# Designing a minibinder against a CdiA C-terminal domain protein

The target is a tRNA nuclease CdiA C-terminal domain-containing protein from Streptosporangiaceae.

Target sequence: MGESGLSRVDERARLFSDAERRVAEFLASCGHDVIAAGAEPTAPRGRLGNRPDALVDGVPTDFVVLTAGDTGAAVAMALSRAARHAEQAVIDARGSGLPATAAQEGIRRFQAVPHSRGLRGWRVVGDGYDINAMAVAPQV

Starting binder: DPEIQRKGEEVQDALFELSFQLENQEEAFRRIAASSGGDPADRGRRLAALERRNKERNRESMLEVLDALE

A model of the two together, with the target as the first chain:
Amino acid sequence: MGESGLSRVDERARLFSDAERRVAEFLASCGHDVIAAGAEPTAPRGRLGNRPDALVDGVPTDFVVLTAGDTGAAVAMALSRAARHAEQAVIDARGSGLPATAAQEGIRRFQAVPHSRGLRGWRVVGDGYDINAMAVAPQV
Amino acid sequence: DPEIQRKGEEVQDALFELSFQLENQEEAFRRIAASSGGDPADRGRRLAALERRNKERNRESMLEVLDALE
């Protein structure tokens, strides 16, 4: 059994923010290996900052945490941004109030933009739902 | 010119992202503004906080568009 007392979340290269760590720990609980990556907090946006937030089972992945008031357009926005800078996105909508139908509509709207083909996978987890289309299955 | 086409595609992609961002901002603002049953002072604080966040994010997005034109 590969699961031990050691964490599946590796922050040796940089520390996750509290919000990012919540996403990473969720993914780890699902059996994914998560390695923190991304730009230092002081780096100018757009100069170094096209690095993904993490490697999830080796896949460059952006983490996005939605807040109260965010809509399906926020999902579409997050996916569109990830398609420019990563290969995958994990969007944590738990606690935001975003219903599954709005999340799915955001995904559909993203899939209609031309650069959507650059994104290999996504996941949107919310209260009572987990829309999972990640690029790789979790390791056991 | 392949370089000009590539830059044009990059700008278009950034504008798609910006359009989703603006739509989300408008809807979030409208929801808070329409929440008439609560504490008006709290609503005002939430609107002001949202406005500051939106201004900063929009500035960042515009810089990305300008960078793509470079």
């Amino acid at each position: 059994m590969g699961e031990s007392g050691l964490s599946r979340v590796d922050e040796r290269a940089r520390l996750f923010s509290d919000a990012e760590r919540r996403v990473a720990e969720f993914l780890a609980s699902c059996g994914h290996d998560v390695i923190a990556a991304g730009a230092e907090p002081t780096a100018p946006r757009g100069r170094l900052g096209n690095r993904p937030d993490a490697l999830v089972d080796g896949v460059p992945t952006d983490f996005v945490v939605l807040t109260a008031g965010d809509t399906g357009a926020a999902v579409a926005m997050a996916l569109s941004r990830a398609a420019r800078h990563a290969e995958q996105a994990v969007i944590d909508a738990r606690g935001s109030g975003l219903p599954a139908t709005a999340a799915q509509e955001g995904i559909r709207r993203f899939q209609a933009v031309p650069h959507s083909r650059g994104l290999r996978g996504w996941r949107v987890v919310g209260d009572g739902y987990d829309i999972n289309a990640m690029a790789v299955a979790p390791q056991v | 010119d392949p370089e000009i086409q590539r830059k044009g595609e990059e700008v278009q992609d950034a504008l798609f992202e910006l359009s989703f961002q603006l739509e989300n901002q408008e809807e979030a603002f409208r929801r808070i503004a329409a929440s008439s049953g609560g504490d008006p002072a709290d609503r005002g604080r939430r609107l002001a906080a949202l406005e500051r966040r939106n201004k900063e994010r929009n500035r960042e997005s515009m810089l990305e568009v300008l960078d793509a034109l470079e």

All structures and binding effects here are computed rather than measured, so they may be mistaken.

## Helix 1 and the target's D70–M77 stretch

The first mutant is N24D, in binder helix 1. N24 hydrogen-bonds to target D70 and T71, including the T71 backbone, and rests against A73 and A74. The mutant scores far below the start, which remains the current lead. No reliable binding pose emerges, probably because aspartate cannot donate hydrogen bonds and puts a negative charge beside D70.

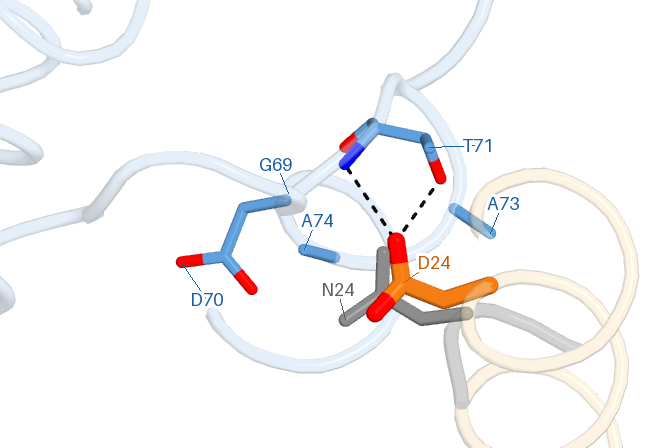
N24D near target D70 and T71, with the old side chain gray, the new one orange and target residues blue. These views use one predicted model apiece and draw its polar contacts as dashes; some don't hold up in repeat predictions, and the text doesn't count them.

Next come F16Y, Q21L and N24L. Binder F16 touches target V113 and P114, Q21 touches M77, and N24 holds the D70–T71 loop. The combination is predicted to be strongly deleterious and has no dependable pose. Leucine's inability to replace the amide's hydrogen bonds is one possible cause.

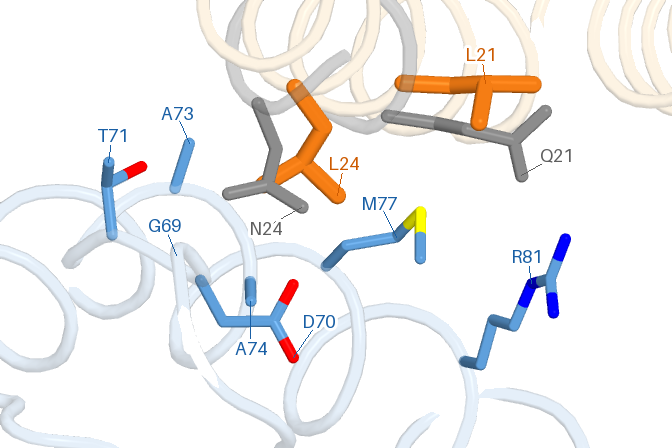
N24L and Q21L near target D70, T71 and M77.

F16L with N24D alters the ring lying on target V113 and P114, along with the loop-binding amide. It scores far below the current lead, and its placement is uncertain. N24D does this alone, so we learn little about leucine at 16.

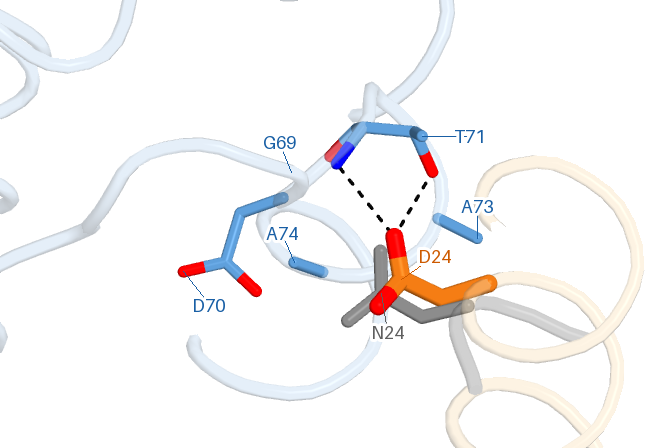
N24D beside target D70, T71, A73 and A74.

E23M replaces a helix 1 glutamate that touches target A73 and forms a salt bridge with R109. The substitution is predicted to be neutral. Methionine keeps the A73 contact and binder F20 picks up target S80, suggesting that the salt bridge is dispensable. The lead keeps E23.

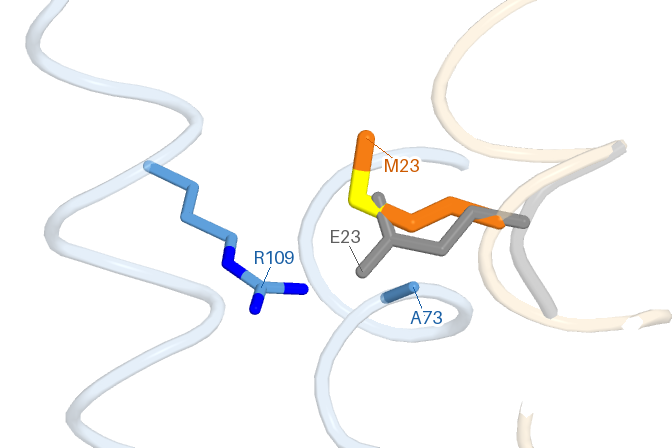
E23M with target A73 and R109.

N24F puts an aromatic ring where the amide bonds to target D70 and T71. It scores far below the lead and yields no credible complex. The ring likely crowds this site while offering no replacement hydrogen bonds.

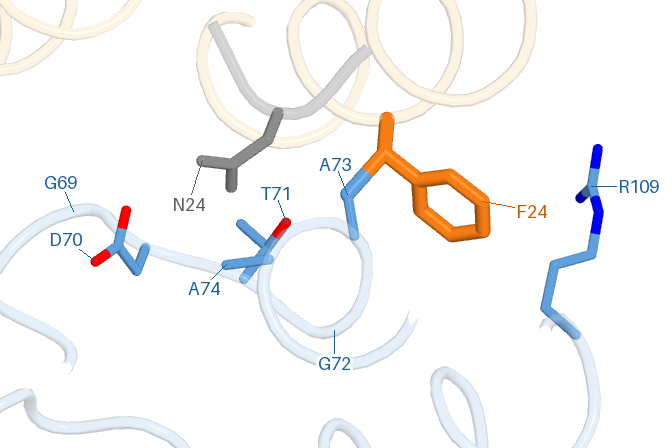
N24F near target G69 through A74 and R109.

F20V and R53Q change both helices. Binder F20 sits among target A76, M77, R109 and V113, while R53, on helix 2, hydrogen-bonds to target T67 and pairs with D70. The pair is predicted to be strongly deleterious, leaving the pose unresolved. Reduced hydrophobic packing, the missing charge, or both could be responsible.

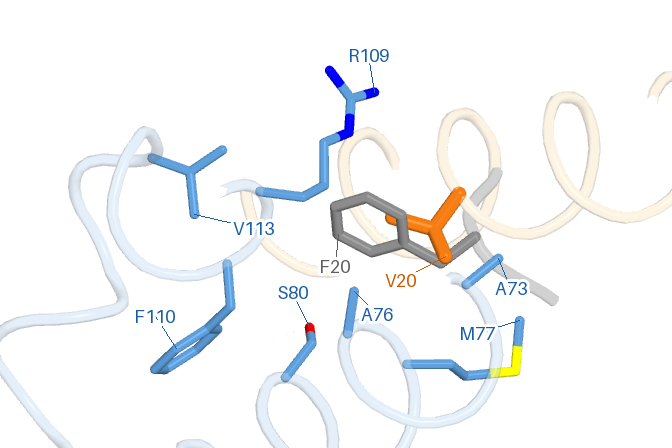
F20V among target A76, M77, R109 and V113.

## Along helix 1, from target H115 to G69

D13H comes with I32V. Binder D13 touches target R84 and hydrogen-bonds to H115, whereas I32 has no persistent contact. This mutant scores above the start and becomes the current lead. H13 keeps those partners, reaches target A83 and bonds to the S80 backbone. Binder R57 also gains a salt bridge to target D70, while Q21 leaves M77. Histidine's longer reach plausibly helps, though neither substitution is tested alone.

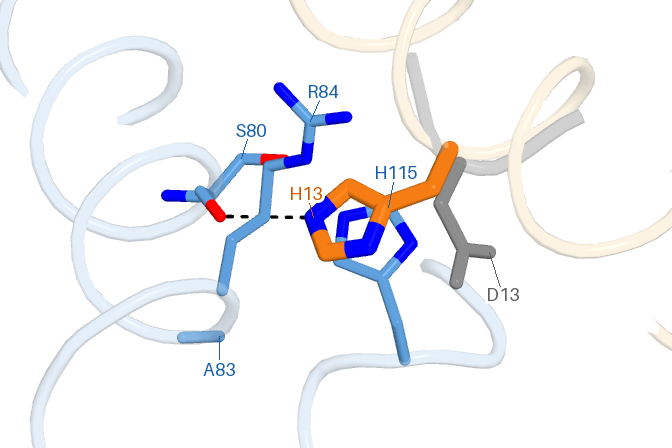
D13H with target S80, A83, R84 and H115.

E23W and N24I put hydrophobic side chains in place of the partners of target R109 and the D70–T71 loop. The result scores far below the lead, without a trustworthy pose. Given the earlier mutants, I suspect the loss of N24, although tryptophan's bulk may contribute.

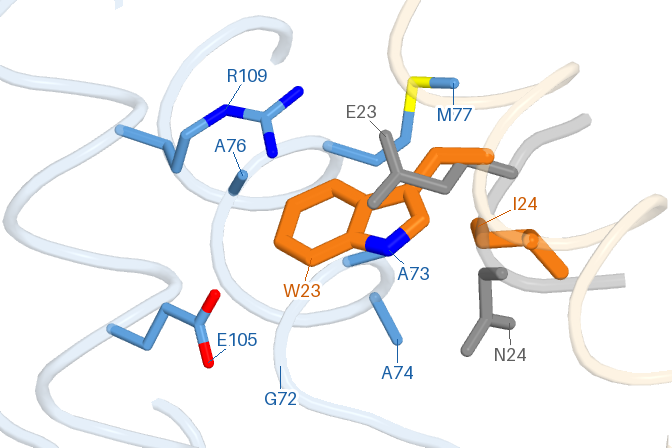
N24I and E23W near target A73, A74 and R109.

A28S adds a hydroxyl to a helix 1 alanine touching target G69. It is predicted to be beneficial and is carried forward. Serine hydrogen-bonds to the G69 backbone, which likely suits a small donor. Farther away, binder E64 loses its salt bridge to target R81 but bonds to H85, and binder D67 pairs with target R84, so the gain may not be purely local.

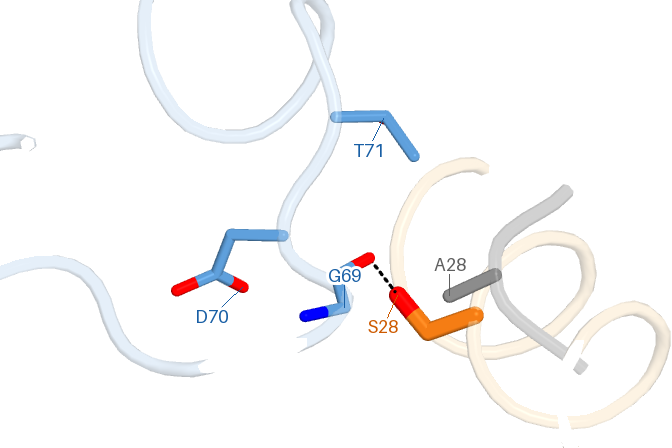
A28S beside target G69, D70 and T71.

F20W, S28L and E60D alter the ring on target A76 and M77, the bond to G69, and a helix 2 salt bridge to R81. This mutant scores below the lead. Its pose shifts: W20 also reaches target A73, S80 and F110, but L28 only grazes the loop and D60 loses R81. Broader aromatic contact apparently does not offset the other changes, and may itself displace the helix.

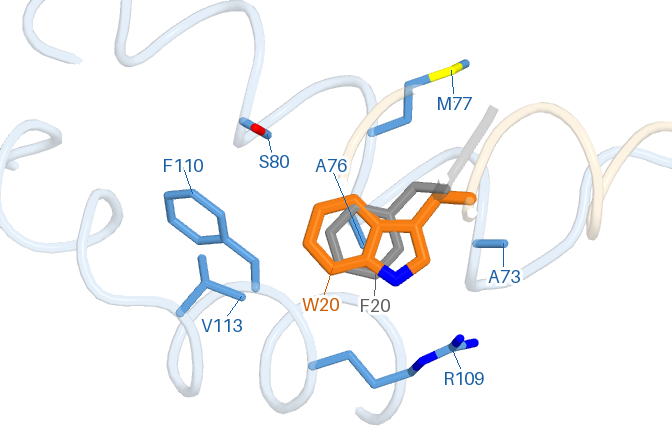
F20W among target A76, M77, S80, R109 and F110.

The next mutant combines F16D, R31P and S61A. Binder F16 lies against target V113, P114 and H115, R31 brushes G69 and T71, and S61 hydrogen-bonds to R81. The set is predicted to be neutral and is not kept. D16 retains only H115, P31 has no lasting contact, and A61 skims R81. New packing by binder F20 and Q21 may offset these losses and those of polar contacts at binder S28, E64 and D67.

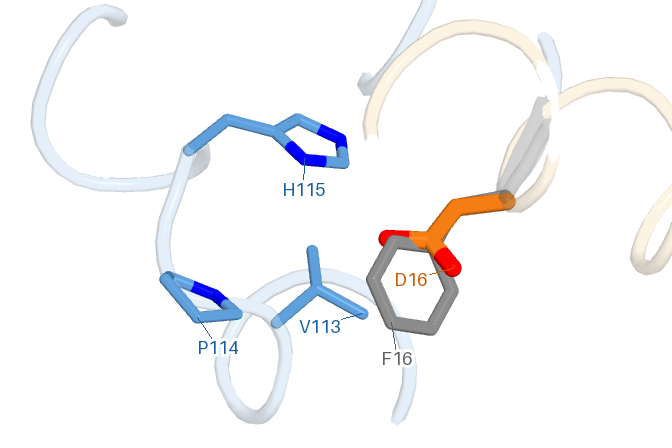
F16D with target V113, P114 and H115.

F20R, R53S and E64L replace the ring on target M77, the arginine holding T67 and D70, and a helix 2 glutamate bonded to R84 and H85. Together they score far below the lead, and the binder cannot be placed reliably. Putting charge on a largely hydrophobic patch and removing salt bridges are both plausible costs.

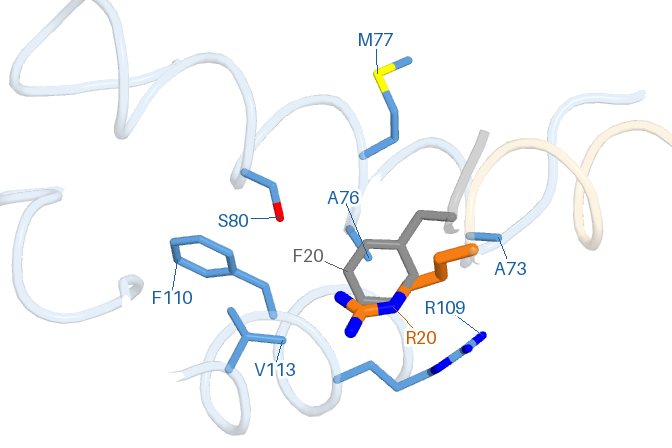
F20R laid onto the earlier design's pose, near target A76, M77, R109 and V113.

F16T, E17I and S61A follow. Binder F16 covers target V113 through H115, E17 touches M77 and pairs with R81, and S61 also bonds to R81. The mutant scores far above the current lead and replaces it. I17 nestles against target M77, S80, R81 and R84, T16 keeps H115, and A61 grazes M77. Binder E64 regains its salt bridge to target R81, though S28 loses its hydrogen bond. Isoleucine probably suits the methionine and the arginines' hydrocarbon stems, but its contribution is not isolated.

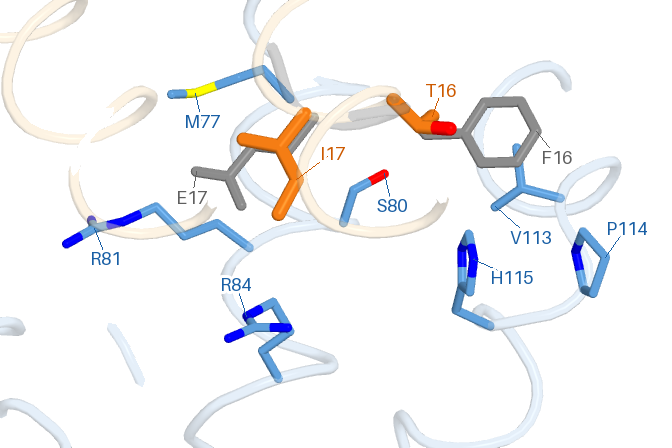
E17I and F16T near target M77, R81, R84 and H115.

T16S removes a methyl group from the residue resting on target H115. It scores level with the lead, so T16 stays. Serine only brushes target V113 and H115, suggesting that packing here contributes little.

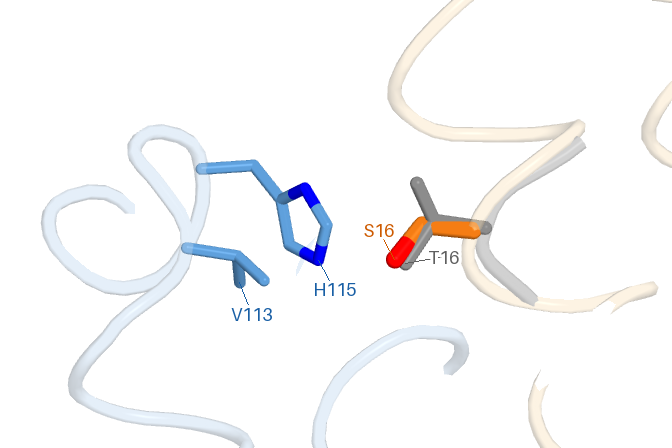
T16S with target V113 and H115.

## Helix 2 and the binder's C-terminus

E70I changes the binder's terminal residue, which lies against target R47. The substitution is predicted to be deleterious. Isoleucine makes no lasting contact, and binder I17, E60 and E64 each lose some packing. An acid may be preferred near arginine, although E70 shows no salt bridge and the contacts explain the drop only partly.

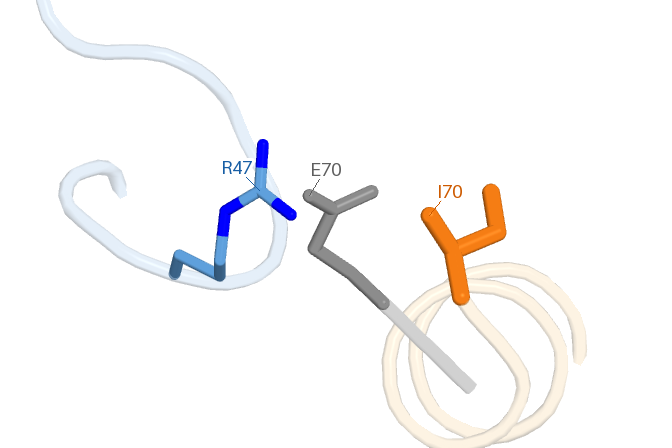
E70I beside target R47.

H13G, L50I and E64D come together. Binder H13 contacts target S80, A83, R84 and H115, L50 skims A68, and E64 engages L48, R81, R84 and H85. The mutant scores below the lead. G13 merely brushes R84, I50 still skims A68, and D64 keeps only the R81 salt bridge. Lost reach at 13 and 64 is a likely cause, and glycine may also destabilize helix 1.

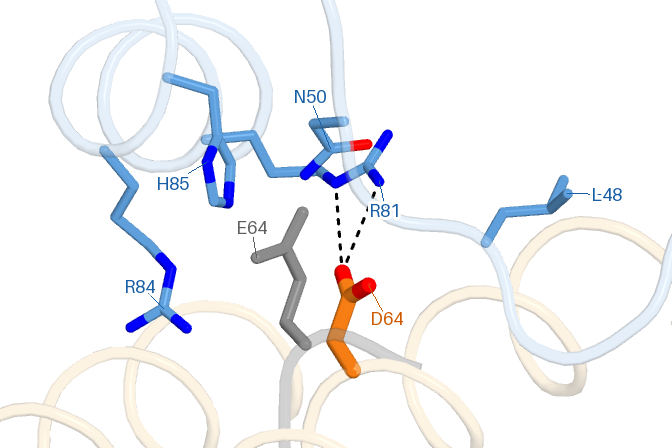
E64D near target L48, R81, R84 and H85.

R31T and R57S shorten a helix 1 arginine touching target T71 and a helix 2 arginine paired with D70. The pair is predicted to be strongly deleterious. Neither replacement maintains target contact, and binder E60 loses its salt bridge to target R81. A looser hold on the acidic loop could explain this, though the two effects cannot be separated.

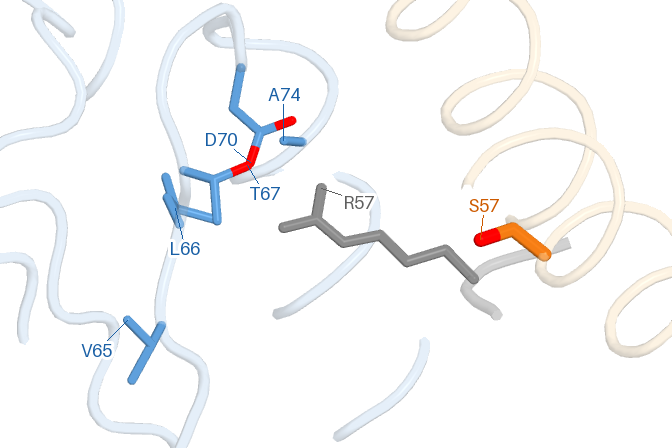
R57S near target T67, D70 and A74.

## The interface as a whole

The best design carries D13H, F16T, E17I, A28S, I32V and S61A. It scores far above the start and has a confidently predicted interface.

Final binder: DPEIQRKGEEVQHALTILSFQLENQEESFRRVAASSGGDPADRGRRLAALERRNKERNREAMLEVLDALE

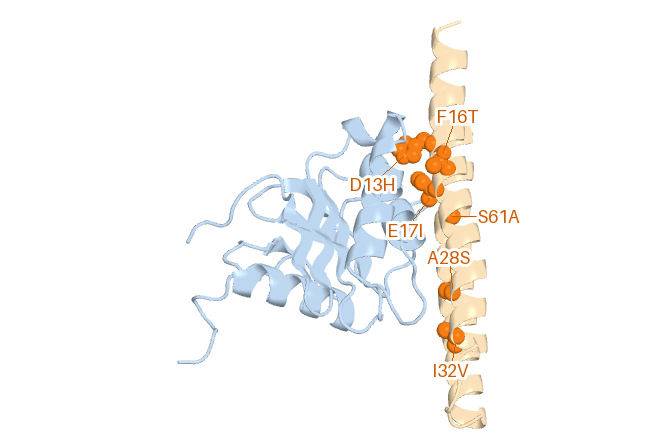
The final complex, with the target pale blue, the binder pale orange and substituted side chains as orange spheres.

On binder helix 1, the predictions favor asparagine at 24, hydrogen-bonding to target D70 and T71, and a small serine at 28 beside G69. Combined substitutions also point to phenylalanine at 20 and isoleucine at 17 around target M77, and histidine at 13 between S80 and H115. Binder positions 16 and 23 appear more tolerant.

On helix 2 and the terminus, they favor complementary charges: arginines at 53 and 57 facing target D70, glutamates at 60 and 64 reaching the R81–R84 patch, and glutamate at 70 near R47. Of these, only position 70 is tested alone.

The predictions argue most consistently against replacing binder N24 with an acidic or hydrophobic residue. With less certainty, they also disfavor exchanging F20 or shortening the charged side chains of helix 2.